The surface this binder covers on its target, a bacterial aminoglycoside N(3)-acetyltransferase, is a patchwork of helices and loops, rich in acidic side chains with a few aromatic and basic ones among them. The binder is a 67-residue miniprotein with two helices. Every structure and binding outcome here comes from computation, and none has been measured.

Target sequence: MLSHSLLKNHAGILLVGDYTSLTWLHEVVHDVNERSPIVKDKEGSFLGLAYDVRKAYERQREVIQPPKHIEEIGVRYGVQILWPVLMLQQRLLRQSLAFLNHTAKTQTIAYALEAVIEDALREDFGAQAGHIIDLWQRLDPAQPEVFEMIDSRGAIFSSWTKAQRKAGFAQLLSSFDPMYDRLYDIRLKNGEKNLISPGEFAAWENAEWPDPRW

Starting binder: MKFEPEAQPEYEELRPIFRALVAALKAPKEEFEKTGSKEALALIIVLKALKREVRRGLRRIRFLHRV

Predicted structure:
């Protein structure tokens, strides 16, 4: 089925699966990308999940040999995905199911992905995980502006060290809000820590994405 | 896993266009700040939209074609 391992620098996960589970996820992501009324950019970051999963099961990313004592589990495949990218992709997938006729099989693989992310967040962020899970569940990429914010938020996250991600990830997630720039000064005056300024996000809109620190 | 821009000619074609758009926004932003010129604002709106689309193209290539 689907599973994960954590990436070294709080960067995200290695999403792992057998051939069958990854081809099911690929089919579901493509179908949702084509049919969902809330996926506005049909060639954008949402479809990137299907691309990553395909590269994995085509043996172009991580190929994981089974342990010799349990060879019957077979070869598995993995692909690295950044936390904010995966979270927006998963939220848009989940929200889209409300608008589409879909099968129990579609629901099964979508919920398996959701469970993998929840487990990985608890493992990766410890005491913060409950708060981060709440922020993840409140992401609303049905609003087109929210998904577009990955362009700045993802770039800055990519540039962060392990320590910066640990300290800033919750506030980065909270910044996926069309009202963020208007509310920043109020939130700062209310004593919120680790807020990222609108000016910093704007500066990243003038830069290329860096290679992520994985 | 990393991105190799030299292996993606479309990325190398778009990169200087993106940089030119970032640079081209400096003068009209300064003019609008000083004078409130409607012509400068109209230019800012157009250049920002183009910059955003080119940057999205660069990002799409980076993540869809990583090695």
């Amino acid at each position: 089925m689907l599973s994960h391992s954590l990436l070294k620098n709080h960067a995200g996960i290695l999403l792992v699966g057998d051939y069958t589970s990854l081809t099911w996820l690929h089919e579901v992501v493509h179908d949702v990308n084509e049919r969902s009324p809330i996926v506005k950019d049909k060639e954008g970051s949402f479809l990137g999940l299907a691309y990553d999963v395909r590269k994995a099961y085509e043996r172009q990313r991580e190929v994981i040999q089974p342990p010799k004592h349990i060879e019957e589990i077979g070869v598995r495949y993995g692909v690295q995905i950044l936390w904010p990218v995966l979270m927006l992709q998963q939220r848009l997938l989940r929200q889209s199911l409300a608008f589409l006729n879909h099968t129990a099989k579609t629901q099964t693989i979508a919920y398996a992905l959701e469970a993998v992310i929840e487990d990985a967040l608890r493992e990766d962020f410890g005491a913060q995980a409950g708060h981060i899970i709440d922020l993840w569940q409140r992401l609303d990429p049905a609003q087109p502006e929210v998904f577009e914010m990955i362009d700045s938020r993802g770039a800055i996250f990519s540039s962060w060290t392990k320590a910066q991600r640990k300290a800033g990830f919750a506030q980065l997630l909270s910044s996926f809000d069309p009202m963020y720039d208007r509310l920043y000064d109020i939130r700062l005056k209310n004593g919120e820590k680790n807020l990222i300024s609108p000016g910093e996000f704007a500066a990243w809109e003038n830069a290329e994405w860096p290679d992520p620190r994985w | 896993m990393k991105f190799e821009p030299e292996a993606q000619p479309e990325y190398e074609e778009l990169r200087p266009i993106f940089r030119a758009l970032v640079a081209a926004l400096k003068a009209p932003k300064e003019e609008f700040e000083k004078t409130g010129s409607k012509e400068a604002l109209a230019l800012i709106i157009v250049l920002k939209a183009l910059k955003r689309e080119v940057r999205r193209g660069l990002r799409r290539i980076r993540f869809l074609h990583r090695v």

In the starting model, the binder's first helix lies along the target loop from Asn206 to Glu208. Its second helix presents arginines to the target's Glu43, Glu148 and Asp151, and both chain ends reach toward the target's Arg61. Each step makes one swap in the parent sequence, meaning the best design so far.

Carrying E33K, the binder is predicted to bind about as well as the parent sequence. Neither the glutamate nor the lysine at this first-helix position makes steady contact with the target, which probably explains why a charge reversal passes unnoticed. Glu33 stays.

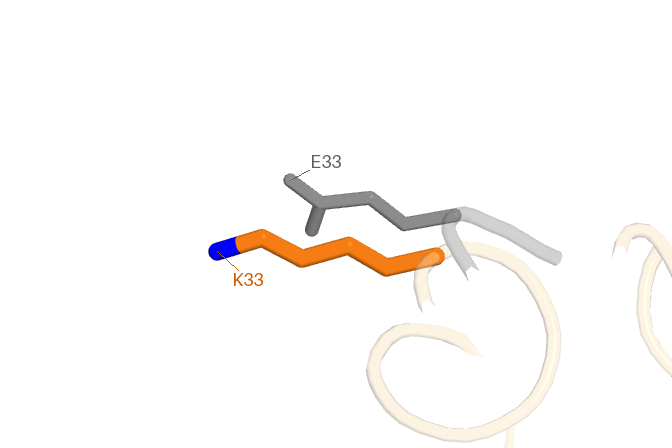
E33K, with the old side chain in gray and the new one in orange; target residues, blue in these close-ups, are too distant to appear here. In every panel, a dashed line is a polar contact in that particular model; the text goes by what most predictions agree on, which may be fewer bonds.

The predicted effect of R66N on binding is detrimental. Arg66, in the binder's tail, forms a salt bridge with the target's Asp52 and hydrogen-bonds to Arg61 and the Gln80 backbone, although it sits near the like charge of Arg61. With asparagine, the binder cannot be placed confidently. A short, neutral side chain presumably cannot replace the link to Asp52, and Arg66 is kept.

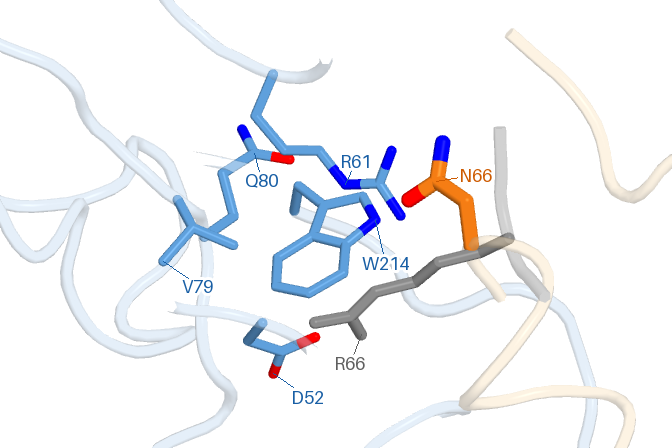
R66N laid onto the parent's pose, near target residues Asp52, Arg61 and Gln80.

With M1Y, the binder's modelled hold on the target loosens sharply. Met1 rests against the target's Arg61 and Gln80, and its backbone hydrogen-bonds to Trp214. The tyrosine variant has no reliable pose, so I can only suggest that a rigid ring fits poorly where a flexible chain did. Methionine remains.

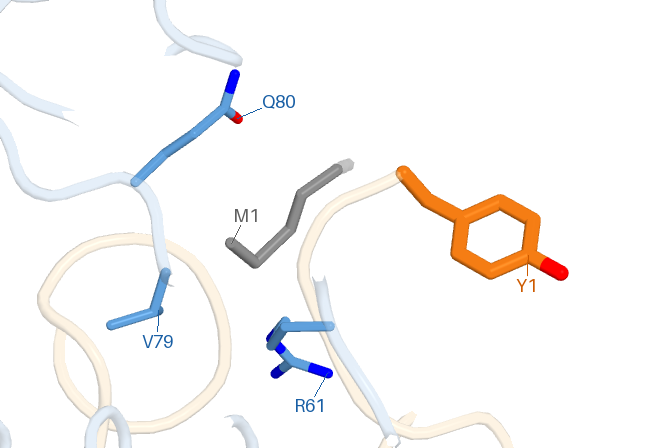
M1Y superimposed on the parent's pose, beside target residues Arg61, Val79 and Gln80.

Carrying R60Y, the binder is expected to bind far worse than the parent sequence. Arg60, on the second helix, lies against the target's Glu43 and hydrogen-bonds to its backbone. With tyrosine, the placement becomes uncertain. This acidic loop likely suits a flexible, positive hydrogen-bond donor better than an aromatic ring, and the swap is dropped.

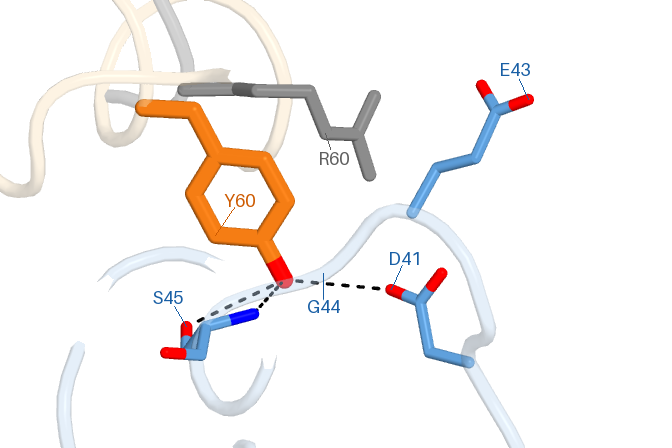
R60Y beside target residues Asp41, Glu43, Gly44 and Ser45.

The computed effect of R15Q is favorable. Arg15, on the first helix, forms a salt bridge with the target's Glu208; glutamine still packs there but makes a neutral hydrogen bond instead. The pose also shifts. The binder's Glu4 now reaches the target's Tyr51 and Lys55, and its Met1 backbone bonds to Asp211, while Met1 leaves Gln80 and the binder's Phe18 leaves Ala207 and Glu208. The benefit may come from this reseating as much as from the local bond. Gln15 joins the parent sequence.

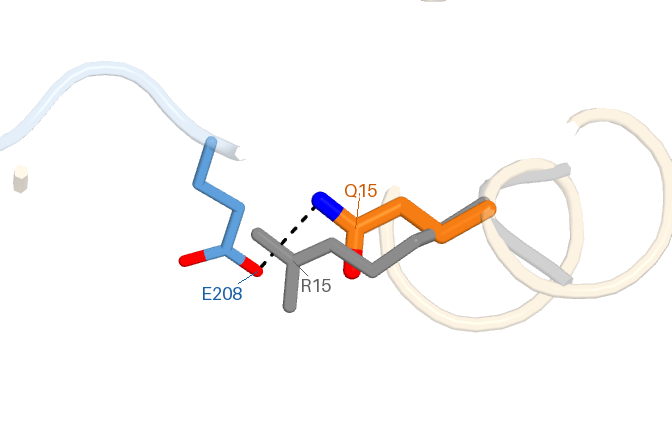
R15Q next to the target's Glu208, with the old binder laid onto the new pose.

With R62Y, the predicted hold tightens. In the current pose, Arg62 on the second helix pairs with the target's Asp151 and leans on Trp209. Tyrosine gives up the salt bridge but keeps the contact with Trp209, and the binder's Lys51 picks up a hydrogen bond to the target's Asn206. An aromatic ring is plausibly the better partner for tryptophan, and other binder arginines remain to serve Asp151. Tyr62 is carried forward.

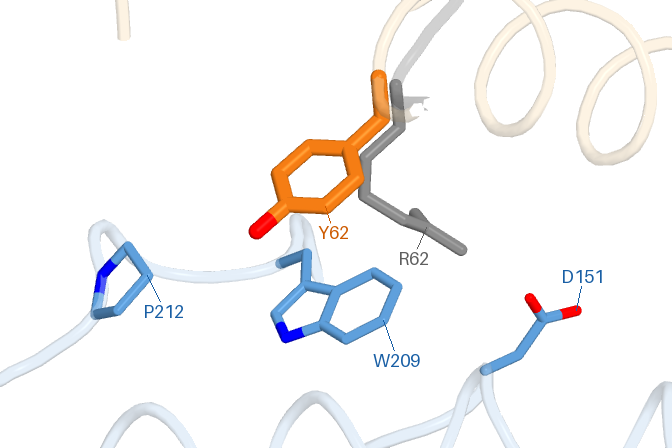
R62Y with target residues Asp151, Trp209 and Pro212.

Carrying K29L, the binder is predicted to bind much worse than the parent sequence. Neither side chain at this first-helix position holds a contact with the target, yet the pose moves. The binder's Glu4 loses the target's Tyr51 and Lys55, and its Arg55 trades the salt bridge with Asp151 for contacts with Trp204 and Trp209. Its Lys51 also pairs with the target's Glu205. The loss may reflect this rearrangement, though the contacts do not show why leucine would cause it. Lys29 stays.

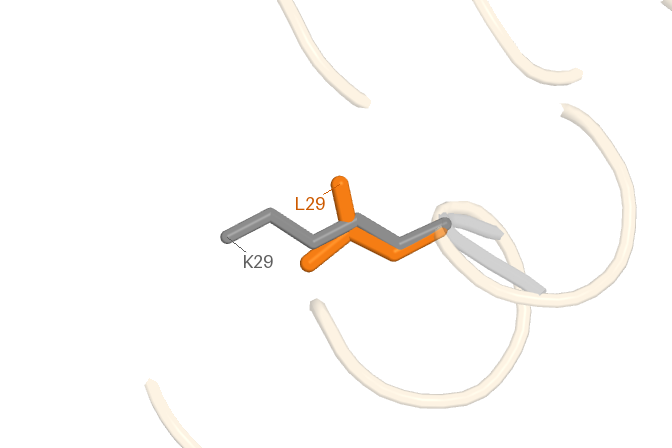
K29L, with the old binder laid onto the new pose and no target residue close enough to draw.

The effect of K26R on computed binding is neutral. One long, positive side chain replaces another on the first helix, and neither engages the target in any lasting way. The parent sequence keeps its lysine.

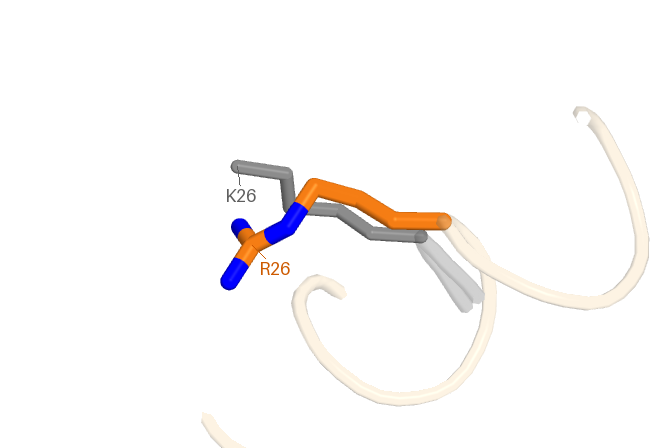
K26R, with no target residue within drawing distance.

With L50Q, the modelled hold tightens. Position 50 is on the second helix, and neither leucine nor glutamine there has a steady partner on the target, so the effect appears indirect. The binder's Leu64 gains packing against the target's Tyr51, and the backbones of Leu64 and Arg66 bond to the target's Lys55, while Glu4 and Arg66 lose their hydrogen bonds to Tyr51. The tail may be better seated, although how glutamine brings that about is unclear. Gln50 is adopted.

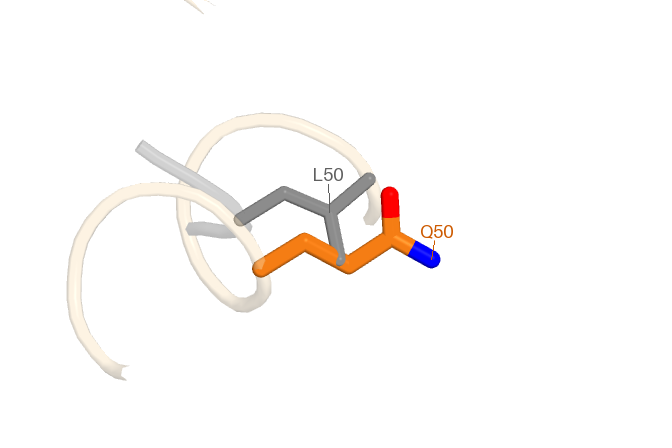
L50Q, with no target residue near enough to show.

Carrying R55K, the binder is expected to bind much like the parent sequence. The binder's Arg55, on the second helix, packs and forms a salt bridge with the target's Asp151, and donates a hydrogen bond to the Glu205 backbone. Lysine keeps the packing and the backbone bond without the salt bridge, which suggests that this ion pair is dispensable. With nothing gained, arginine stays.

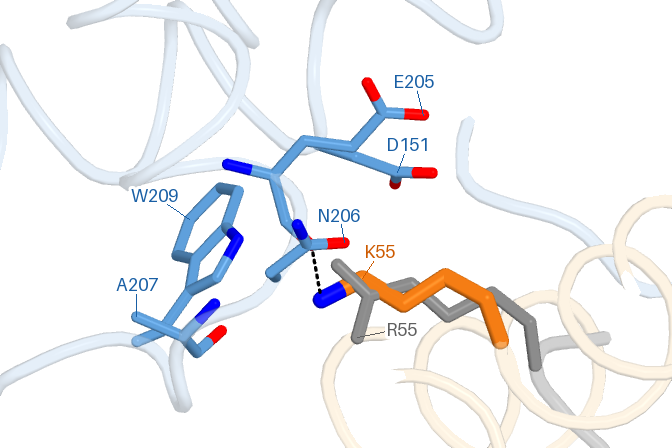
R55K among target residues Asp151, Glu205, Asn206, Ala207 and Trp209.

The predicted effect of F63P is strongly detrimental. Phe63, late in the second helix, nestles against the target's Ser45, Val85 and Trp209, and the proline variant yields no trustworthy pose. Proline removes the large ring and also lacks the backbone hydrogen a helix needs, so either lost packing or distortion could be responsible. Phe63 is retained.

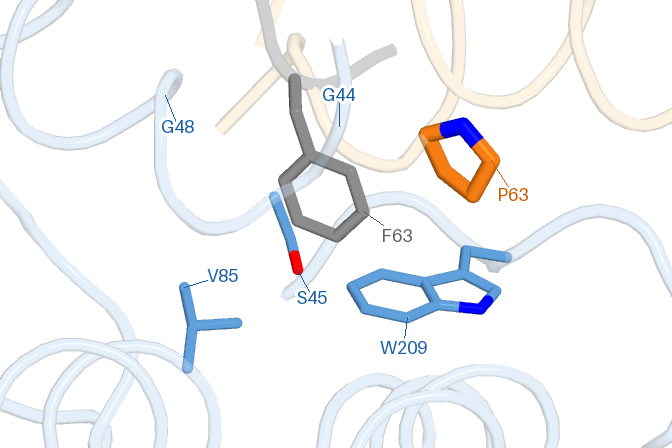
F63P overlaid on the parent's pose, near target residues Ser45, Val85 and Trp209.

With E4W, the computed hold loosens. Glu4, in the binder's opening loop, forms a salt bridge with the target's Lys55. Tryptophan instead lies against Tyr51 and Lys55, and the binder's Met1 comes to rest on Asp211. The added packing apparently does not repay the lost charge pairing, so Glu4 stays.

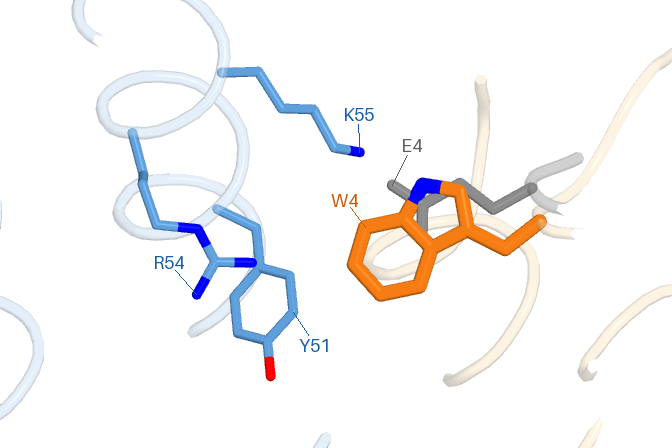
E4W beside target residues Tyr51, Arg54 and Lys55.

Carrying K29L, now on a parent sequence that includes Gln50, the binder is predicted to bind about as well as that parent. Position 29 again makes no steady contact, but this time the pose holds, and the binder's Met1 merely adds packing on the target's Asp211. The earlier penalty therefore seems to depend on the background or on variability in the modelled pose, rather than on leucine alone. Lys29 is kept.

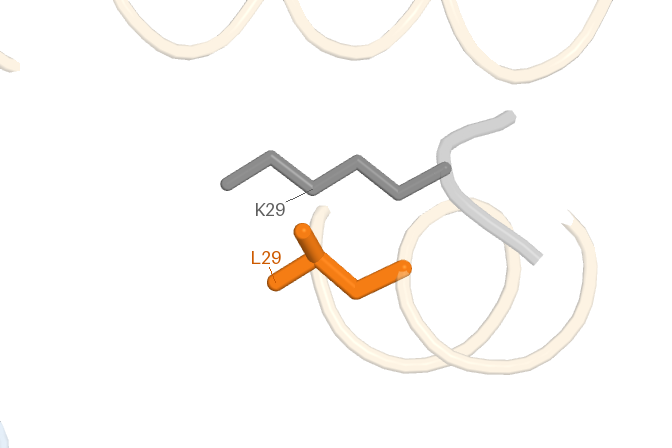
K29L in the Gln50 background, with no target residue close enough to appear.

The effect of R55I on predicted binding is severely detrimental. Isoleucine touches the target's Ala207 but loses both Asp151 and the bond to the Glu205 backbone. On the binder's first helix, Phe18 gains Ala207, while Tyr11 and Val22 lose their packing on Glu208 and Asn206. Since lysine was tolerated, the position seems to need a long, positive hydrogen-bond donor, which a short, branched hydrocarbon cannot supply. Arg55 remains.

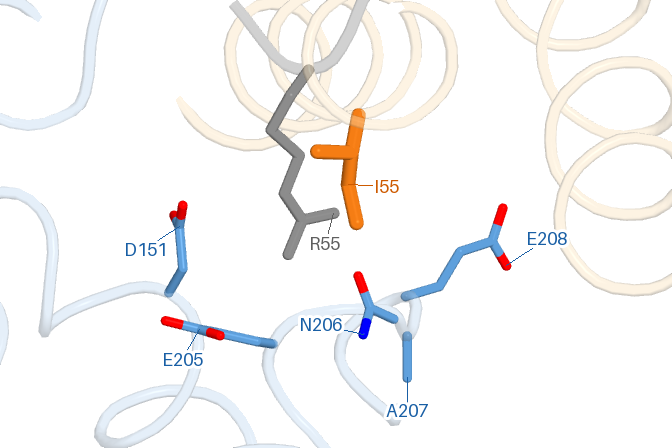
R55I with target residues Asp151, Glu205 and Ala207.

With Y11N, the expected hold weakens greatly. Tyr11, on the first helix, both packs against the target's Glu208 and hydrogen-bonds to it. With asparagine, the model settles on no dependable pose. Asparagine can hydrogen-bond too, but probably lacks the reach and the broad face of the ring. The swap is not kept.

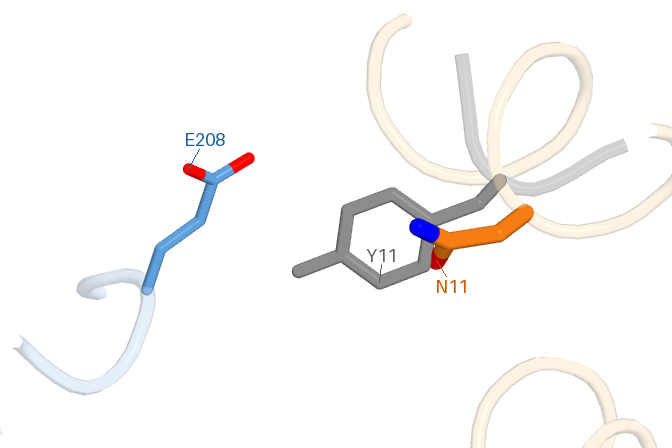
Y11N beside the target's Glu208.

The best design overall carries R15Q, L50Q and R62Y. Its interface is confidently modelled, and it is predicted to bind far better than the starting binder.

Final binder: MKFEPEAQPEYEELQPIFRALVAALKAPKEEFEKTGSKEALALIIVLKAQKREVRRGLRRIYFLHRV

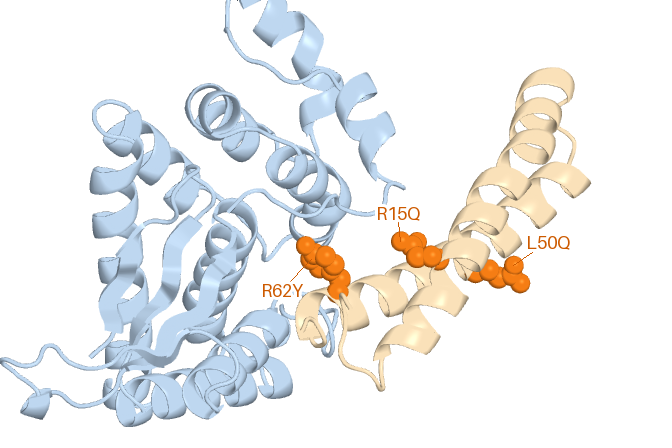
The final complex, with the target in pale blue, the binder in pale orange and the side chains that differ from the start as orange spheres.

For this target, the predictions favor aromatic packing surrounded by well-placed polar side chains. The binder's Tyr62 and Phe63 cover the target's Trp209, with Leu64 nearby on Leu47 and Tyr51. The target's Glu208 is best served by tyrosine at binder position 11 and glutamine at 15. Binder position 55 wants arginine or lysine to reach Asp151 and the Glu205 backbone, while arginines at 60 and 66 meet Glu43 and Asp52, and glutamate at 4 meets the target's Lys55. Glutamine at 50 helps without a direct contact. The binder's Phe18, Val22 and Lys51 on Asn206, Arg56 on Asp41 and Arg59 on Asp151 complete the interface, but were never varied.

The predictions disfavor asparagine at binder positions 11 and 66, isoleucine at 55, proline at 63, and the aromatic rings tried at 1, 4 and 60. Acidic as this surface is, positive charge is not always preferred: at 15 and 62, a neutral side chain suited to its neighbor is predicted to do better than arginine.